The starting design is an antibody Fv against an HMA domain-containing protein from Bacteroides graminisolvens, possibly just one domain of it.

Target: MKKVFLMLTIVAFSSVVVNAQSHVGHHATTTQKAKTSSTHAMLGVQGNCDMCKARNEKAALGVKGVSSAMWEAKDQKLHVNYNASVTNLSAISKAIAKVGHDTEKDKAIPEVYKALPGCCKYKK

Starting design: VH: EVQLVESGGGLVQPGGSLRLSCAASGFTISSSTMHWVRQAPGKGLEWVSAILGPSSITYYADSVKGRFTISRDNSKNTLYLQMNSLRAEDTAVYYCARMEFLNNDGSIGLSVWGQGTLVTVSS VL: DIQMTQSPSSLSASVGDRVTITCQASQDIKNFLNWYQQKPGKAPKLLIYDATSLLTGVPSRFSGSGSGTDFTFTISSLQPEDIATYYCQQDHGYPFTFGQGTKVEIK

Co-folded model of the target and the binder:
Amino acid sequence: MKKVFLMLTIVAFSSVVVNAQSHVGHHATTTQKAKTSSTHAMLGVQGNCDMCKARNEKAALGVKGVSSAMWEAKDQKLHVNYNASVTNLSAISKAIAKVGHDTEKDKAIPEVYKALPGCCKYKK
Amino acid sequence: EVQLVESGGGLVQPGGSLRLSCAASGFTISSSTMHWVRQAPGKGLEWVSAILGPSSITYYADSVKGRFTISRDNSKNTLYLQMNSLRAEDTAVYYCARMEFLNNDGSIGLSVWGQGTLVTVSS
Amino acid sequence: DIQMTQSPSSLSASVGDRVTITCQASQDIKNFLNWYQQKPGKAPKLLIYDATSLLTGVPSRFSGSGSGTDFTFTISSLQPEDIATYYCQQDHGYPFTFGQGTKVEIK
């Protein structure tokens, strides 16, 4: 069985799926600082497009204690990892609402949503 | 009366820096979406940068990213464009403009413009 | 980036003529298109927003139509004061972009 050969090269990771190259998903771990005290959660976040993806992820990453954020239009979900001793999902949700996007927990600030570019007007 | 008045243009050498100002009156700049648009002599309009109100999210044209910074001072009701590492192709009249929006998720576009201020980048 | 292509680059027409300018977006921008007038030595002036809506105070001889990728600006009866360069501009996505402009002259 040849599977043991690959496991020796990633002794540093316990049970993660080996994922190759593109994102950088596995070895994009060079962009991840440390995985101590991490909570994974999903938050419903409304949006349309790649600009919405960038805005939602940046807002989440701007919250102290958030280590990763990924939003996709197809499922309308933000996948986030954060240090629960530093922050919580409600704080992340409010940060996203402040940049103009409704979440399952908070409504967007109306004036901020209004100022979004046309491609981001998901209520239209 | 809503007005925008640009200032701070002038002659500058390549690689130099300049800060443009846009004084707003008749409305509160902190809650407004503001833009810079430039026009090289004899050429068309080129969008440069925006700062969205009230979130203060910023956007830049690729031609100026990393060199220009849009900001505002809400206590002075003034918009700024900090221009660094200037190049000859940055020579233009620079306009500030206010973008307005409809309540029905539409926009009105750049409805208020200043008179413009000339920036010349030349040895 | 969304590219905006205006046609023609310039035109010359008589007073009273119908003038048509087209603007084509490189992708679907829905109705997020504006038209501006710029007279020599002056700042641009917004005429039409949301593709078809006339700004208050703009003469009714100006109109806009289209959606998606193909847009048209029309002056139903050209007047001497309409000598200017006209620009389309999309506000669908950043960076915002202008067409290259159409210079309108009286012959």

Binder residues carry H: or L: and are numbered sequentially along each chain; unprefixed residues are the target's. All structures and binding outcomes here are predictions, untested by experiment.

CDR-H2 lies against the helical residues Met51, Arg55, Val99, Glu111 and Val112. CDR-H3 covers Tyr113 to Ala115 and reaches Lys121 and Lys124. The light chain meets Met51 and Pro117 to Cys119, forming backbone hydrogen bonds through L:Asp91 and L:Tyr92's position, which is a histidine at the start.

L:H92Y, in CDR-L3, is more likely to bind than the start, by the model. Tyrosine keeps the histidine's backbone hydrogen bonds to Gly118 and Cys119 and its contact with Cys119, and also rests against Gly118. Glycine leaves the backbone exposed, which may suit a broader ring. This becomes the running best.

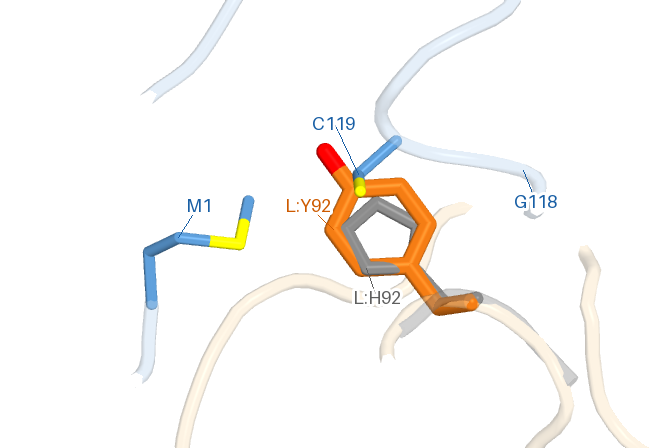
L:H92Y beside Gly118 and Cys119, with the old side chain gray, the new one orange and target residues blue. Throughout, dashed lines are the polar contacts of just the one model drawn; a bond that most other predictions lack is treated as absent in the text.

H:S55R, in CDR-H2, is expected to be a far weaker binder and is dropped. Serine sits against Val112, whereas with arginine the model finds no reliable placement for the antibody. A long, charged side chain probably fits poorly on this nonpolar spot.

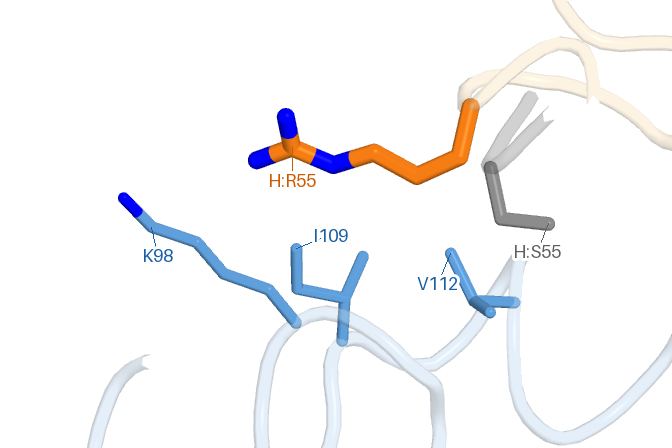
H:S55R with Lys98, Ile109 and Val112.

With H:D105E/L:F32Q/L:Y94F, predicted affinity is much lower, and the running best stands. Beforehand, H:Asp105 hydrogen-bonds to Tyr113 and Lys121, L:Phe32 touches Gly118, and L:Tyr94 lies against Met51 and Pro117. The edits lengthen an acid, replace a ring with an amide and remove a hydroxyl. The resulting pose is too uncertain to read, and no single edit can be blamed.

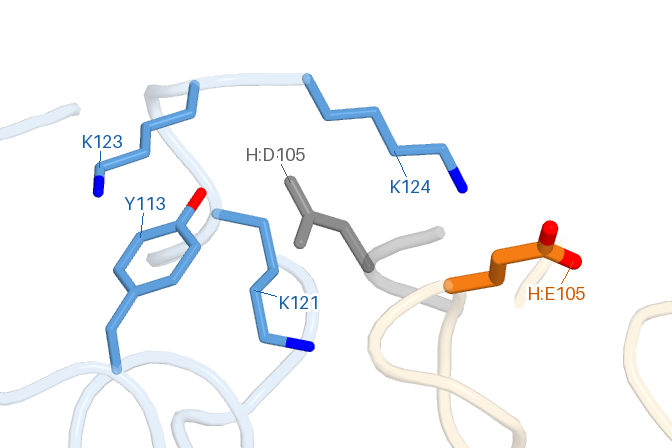
H:D105E laid onto the earlier pose, with Tyr113, Lys121 and Lys124.

H:P54L/H:S55I/H:I57E, all in CDR-H2, comes out ahead in the prediction. H:Leu54 keeps proline's contact with Val112 but gives up Glu111. H:Ile55 spans Val99 and Val112, where serine reached only the latter. H:Glu57 lets go of Val99 and turns isoleucine's contact with Arg55 into a salt bridge. Hydrocarbon against valines and an acid against arginine plausibly explain the gain, though their shares cannot be separated. All three edits carry forward.

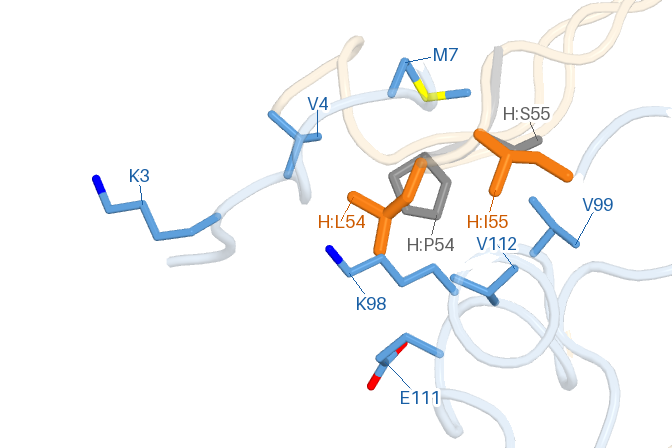
H:S55I and H:P54L near Val99, Glu111 and Val112, with the old binder laid onto the new pose.

For L:Y94W in CDR-L3, the model makes binding much less likely. Tryptophan meets Met51 and Pro117 just as tyrosine does. Elsewhere L:Phe32 gains Lys121, while H:Asp105 loses its packing against Tyr113 and its backbone hydrogen bond to Lys121. The larger ring may shift how the Fv sits. Tyrosine stays.

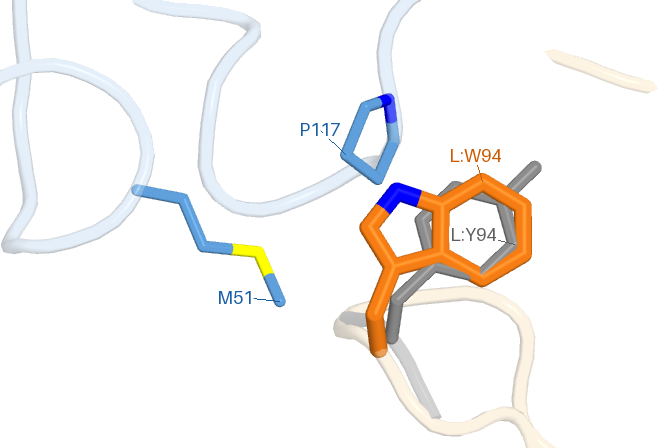
L:Y94W with Met51 and Pro117, the old binder laid onto the new pose.

H:S56G leaves predicted affinity essentially unchanged. Neither serine nor glycine makes lasting contact with the target from this CDR-H2 position, so the lost side chain has little to affect. The edit is not kept.

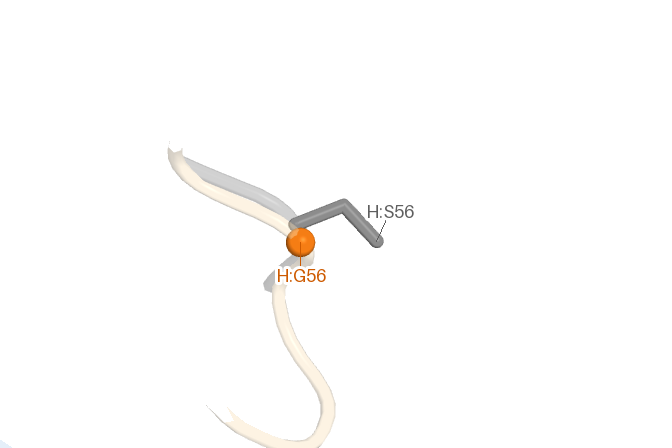
H:S56G, with no target residue close enough to draw.

H:F101I, in CDR-H3, is expected to be a stronger binder. Isoleucine touches Lys114 and Ala115, as phenylalanine did, but its surroundings change. H:Met99 now meets Ala115, H:Gly106 makes a backbone hydrogen bond to Lys121, and L:Phe32 reaches that lysine too. H:Asn103 loses its hydrogen bond to Lys114, and H:Asp105 its Tyr113 packing and backbone bond to Lys121. The smaller side chain may let the loop settle better against the helix. This is the new running best.

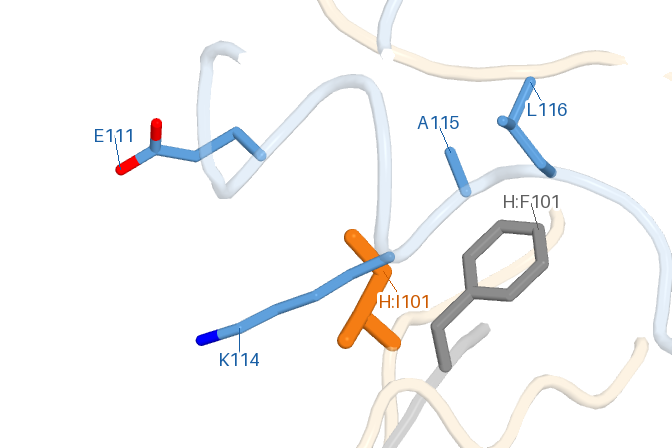
H:F101I with Glu111, Lys114, Ala115 and Leu116.

L:F32L, in CDR-L1, falls far behind in the prediction. Phenylalanine by now contacts Gly118, Lys121 and Lys124, and leucine retains only Gly118. An aromatic face can support the long chains of lysines, which leucine seems too small to reach. The running best keeps its ring.

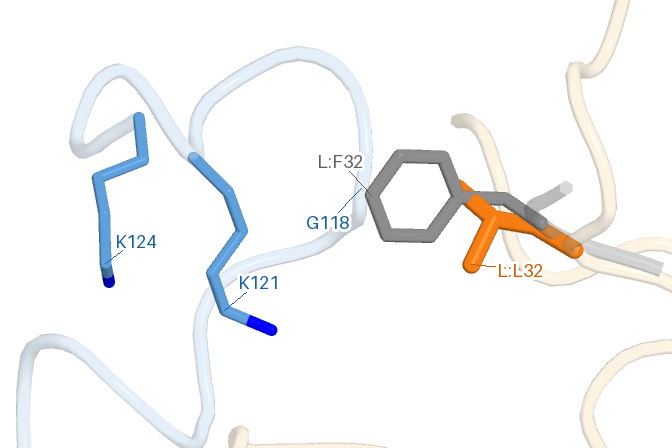
L:F32L with Gly118, Lys121 and Lys124.

H:N103I/L:Y94L/L:F96W is expected to bind far more weakly and is set aside. H:Ile103 only grazes Lys114, like the asparagine before it, and L:Leu94 still meets Met51 and Pro117. L:Trp96, however, loses phenylalanine's contact with Pro117, and the H:Gly106 hydrogen bond to Lys121 disappears. A poorer fit around the proline is plausible, but these edits are not separated.

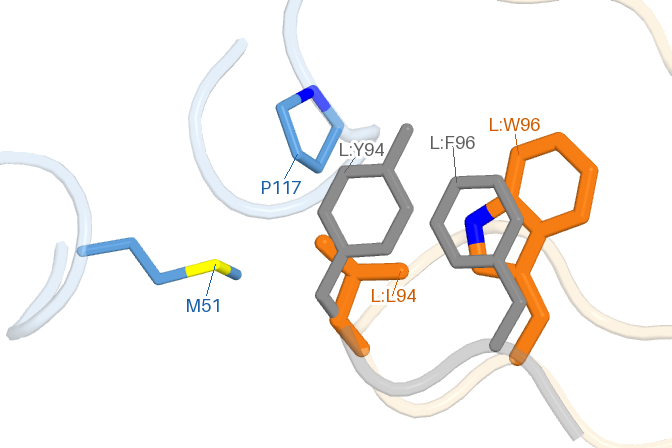
L:Y94L and L:F96W with Met51 and Pro117.

L:Y92W comes out about level in the prediction. Tryptophan reproduces tyrosine's backbone hydrogen bonds and contacts with Gly118 and Cys119. The extra bulk is accommodated but finds no new partner, and tyrosine remains.

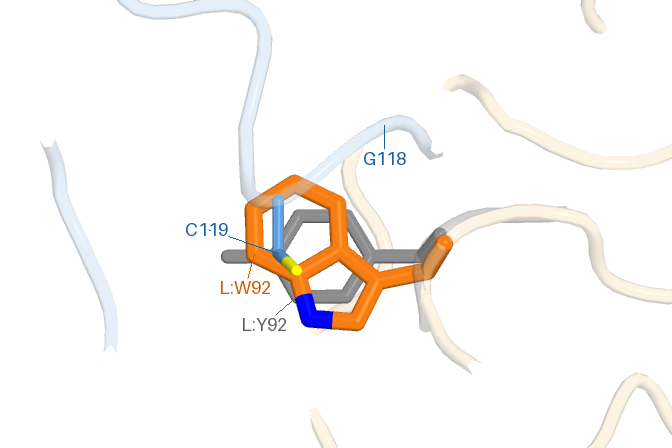
L:Y92W with Gly118 and Cys119.

With H:I108L in CDR-H3, binding is about as likely as before, by the model. Isoleucine only brushes Lys114, Ala115, Leu116 and Lys121. Leucine sits against Ala115, but H:Met99 loses that same contact, so the changes may cancel. The running best is unchanged.

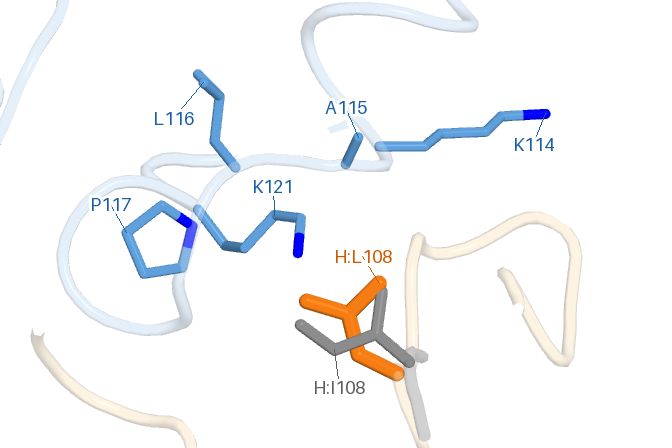
H:I108L beside the stretch from Lys114 to Pro117 and Lys121.

Predicted affinity is far lower for H:I101W. Tryptophan still touches Lys114 and Ala115, while H:Met99 comes away from Ala115. Isoleucine has now outperformed two aromatic residues here, which suggests that bulk keeps neighboring residues off the helix. H:Ile101 is retained.

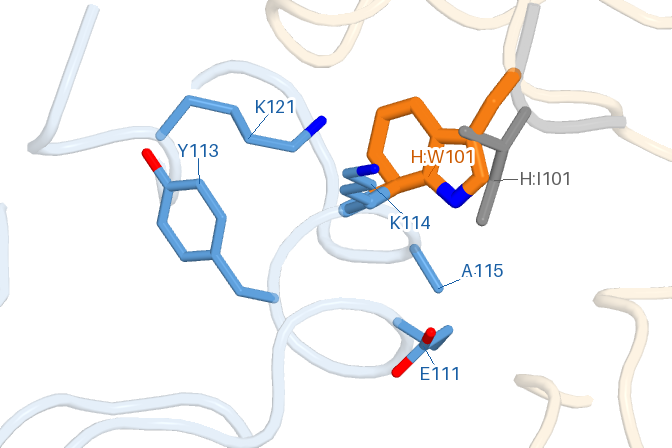
H:I101W with Tyr113, Lys114, Ala115 and Lys121.

L:Y92H, which restores the starting residue, makes no real difference to predicted affinity. Histidine keeps both backbone hydrogen bonds and the Cys119 contact, losing the packing against Gly118. Tyrosine's earlier advantage does not show in this background, and the contacts do not say why. The running best keeps tyrosine.

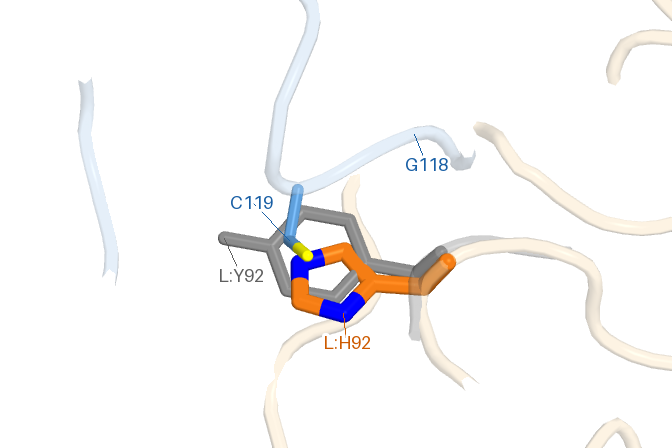
L:Y92H with Gly118 and Cys119.

H:I55D/L:F32K/L:Y92F is much less likely to bind, by the model, and is rejected. H:Asp55 keeps Val99, loses Val112 and takes over the Arg55 salt bridge, while H:Glu57 switches to Lys58. L:Lys32 keeps Gly118 but loses the ring's packing against both lysines and puts a positive charge near Lys121. L:Phe92 preserves tyrosine's contacts. Lost nonpolar contact and charge repulsion are likely costs, though neither is isolated.

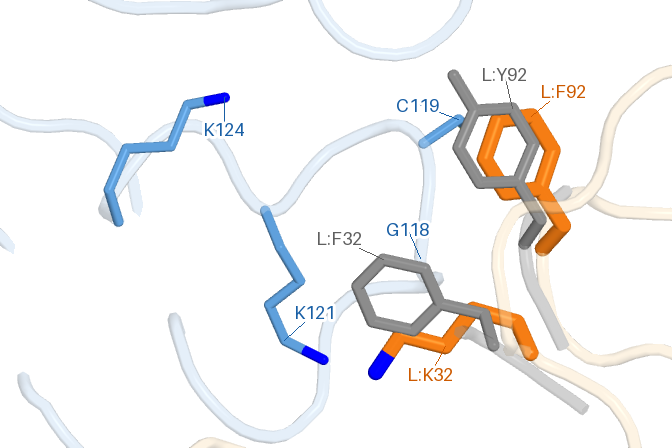
L:Y92F and L:F32K with Gly118, Cys119, Lys121 and Lys124.

The best design overall carries H:P54L/H:S55I/H:I57E/H:F101I/L:H92Y. It is expected to be a far stronger binder than the start, and its interface is confidently modelled.

Final design: VH: EVQLVESGGGLVQPGGSLRLSCAASGFTISSSTMHWVRQAPGKGLEWVSAILGLISETYYADSVKGRFTISRDNSKNTLYLQMNSLRAEDTAVYYCARMEILNNDGSIGLSVWGQGTLVTVSS VL: DIQMTQSPSSLSASVGDRVTITCQASQDIKNFLNWYQQKPGKAPKLLIYDATSLLTGVPSRFSGSGSGTDFTFTISSLQPEDIATYYCQQDYGYPFTFGQGTKVEIK

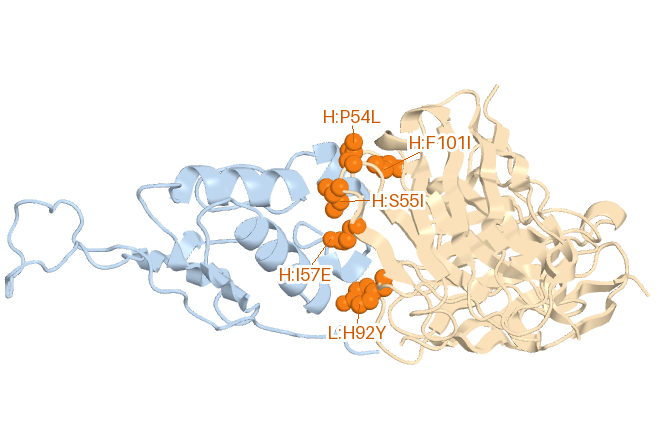
The whole final complex, with the target pale blue, the binder pale orange and side chains that differ from the start as orange spheres.

Against this target, the predictions favor aliphatic side chains at H:54 and H:55 over Val112 and Val99, together with an acid at H:57 facing Arg55. H:Tyr59 also hydrogen-bonds to that arginine and touches Met51. At Lys114 and Ala115 they favor a compact hydrophobic residue at H:101, with H:Met99 alongside and the H:Gly106 backbone bonded to Lys121.

On the light chain, the favored arrangement has phenylalanine at L:32 against Gly118, Lys121 and Lys124, and L:Tyr94 and L:Phe96 around Pro117. L:91 and L:92 bind the target through their backbones, and L:92 accepts histidine, tyrosine or tryptophan in the improved background. The predictions argue against arginine at H:55, tryptophan at H:101 or L:94, and giving up the ring at L:32. Placing a positive charge beside Lys121 also looks unfavorable, though it appears only in combination with other edits.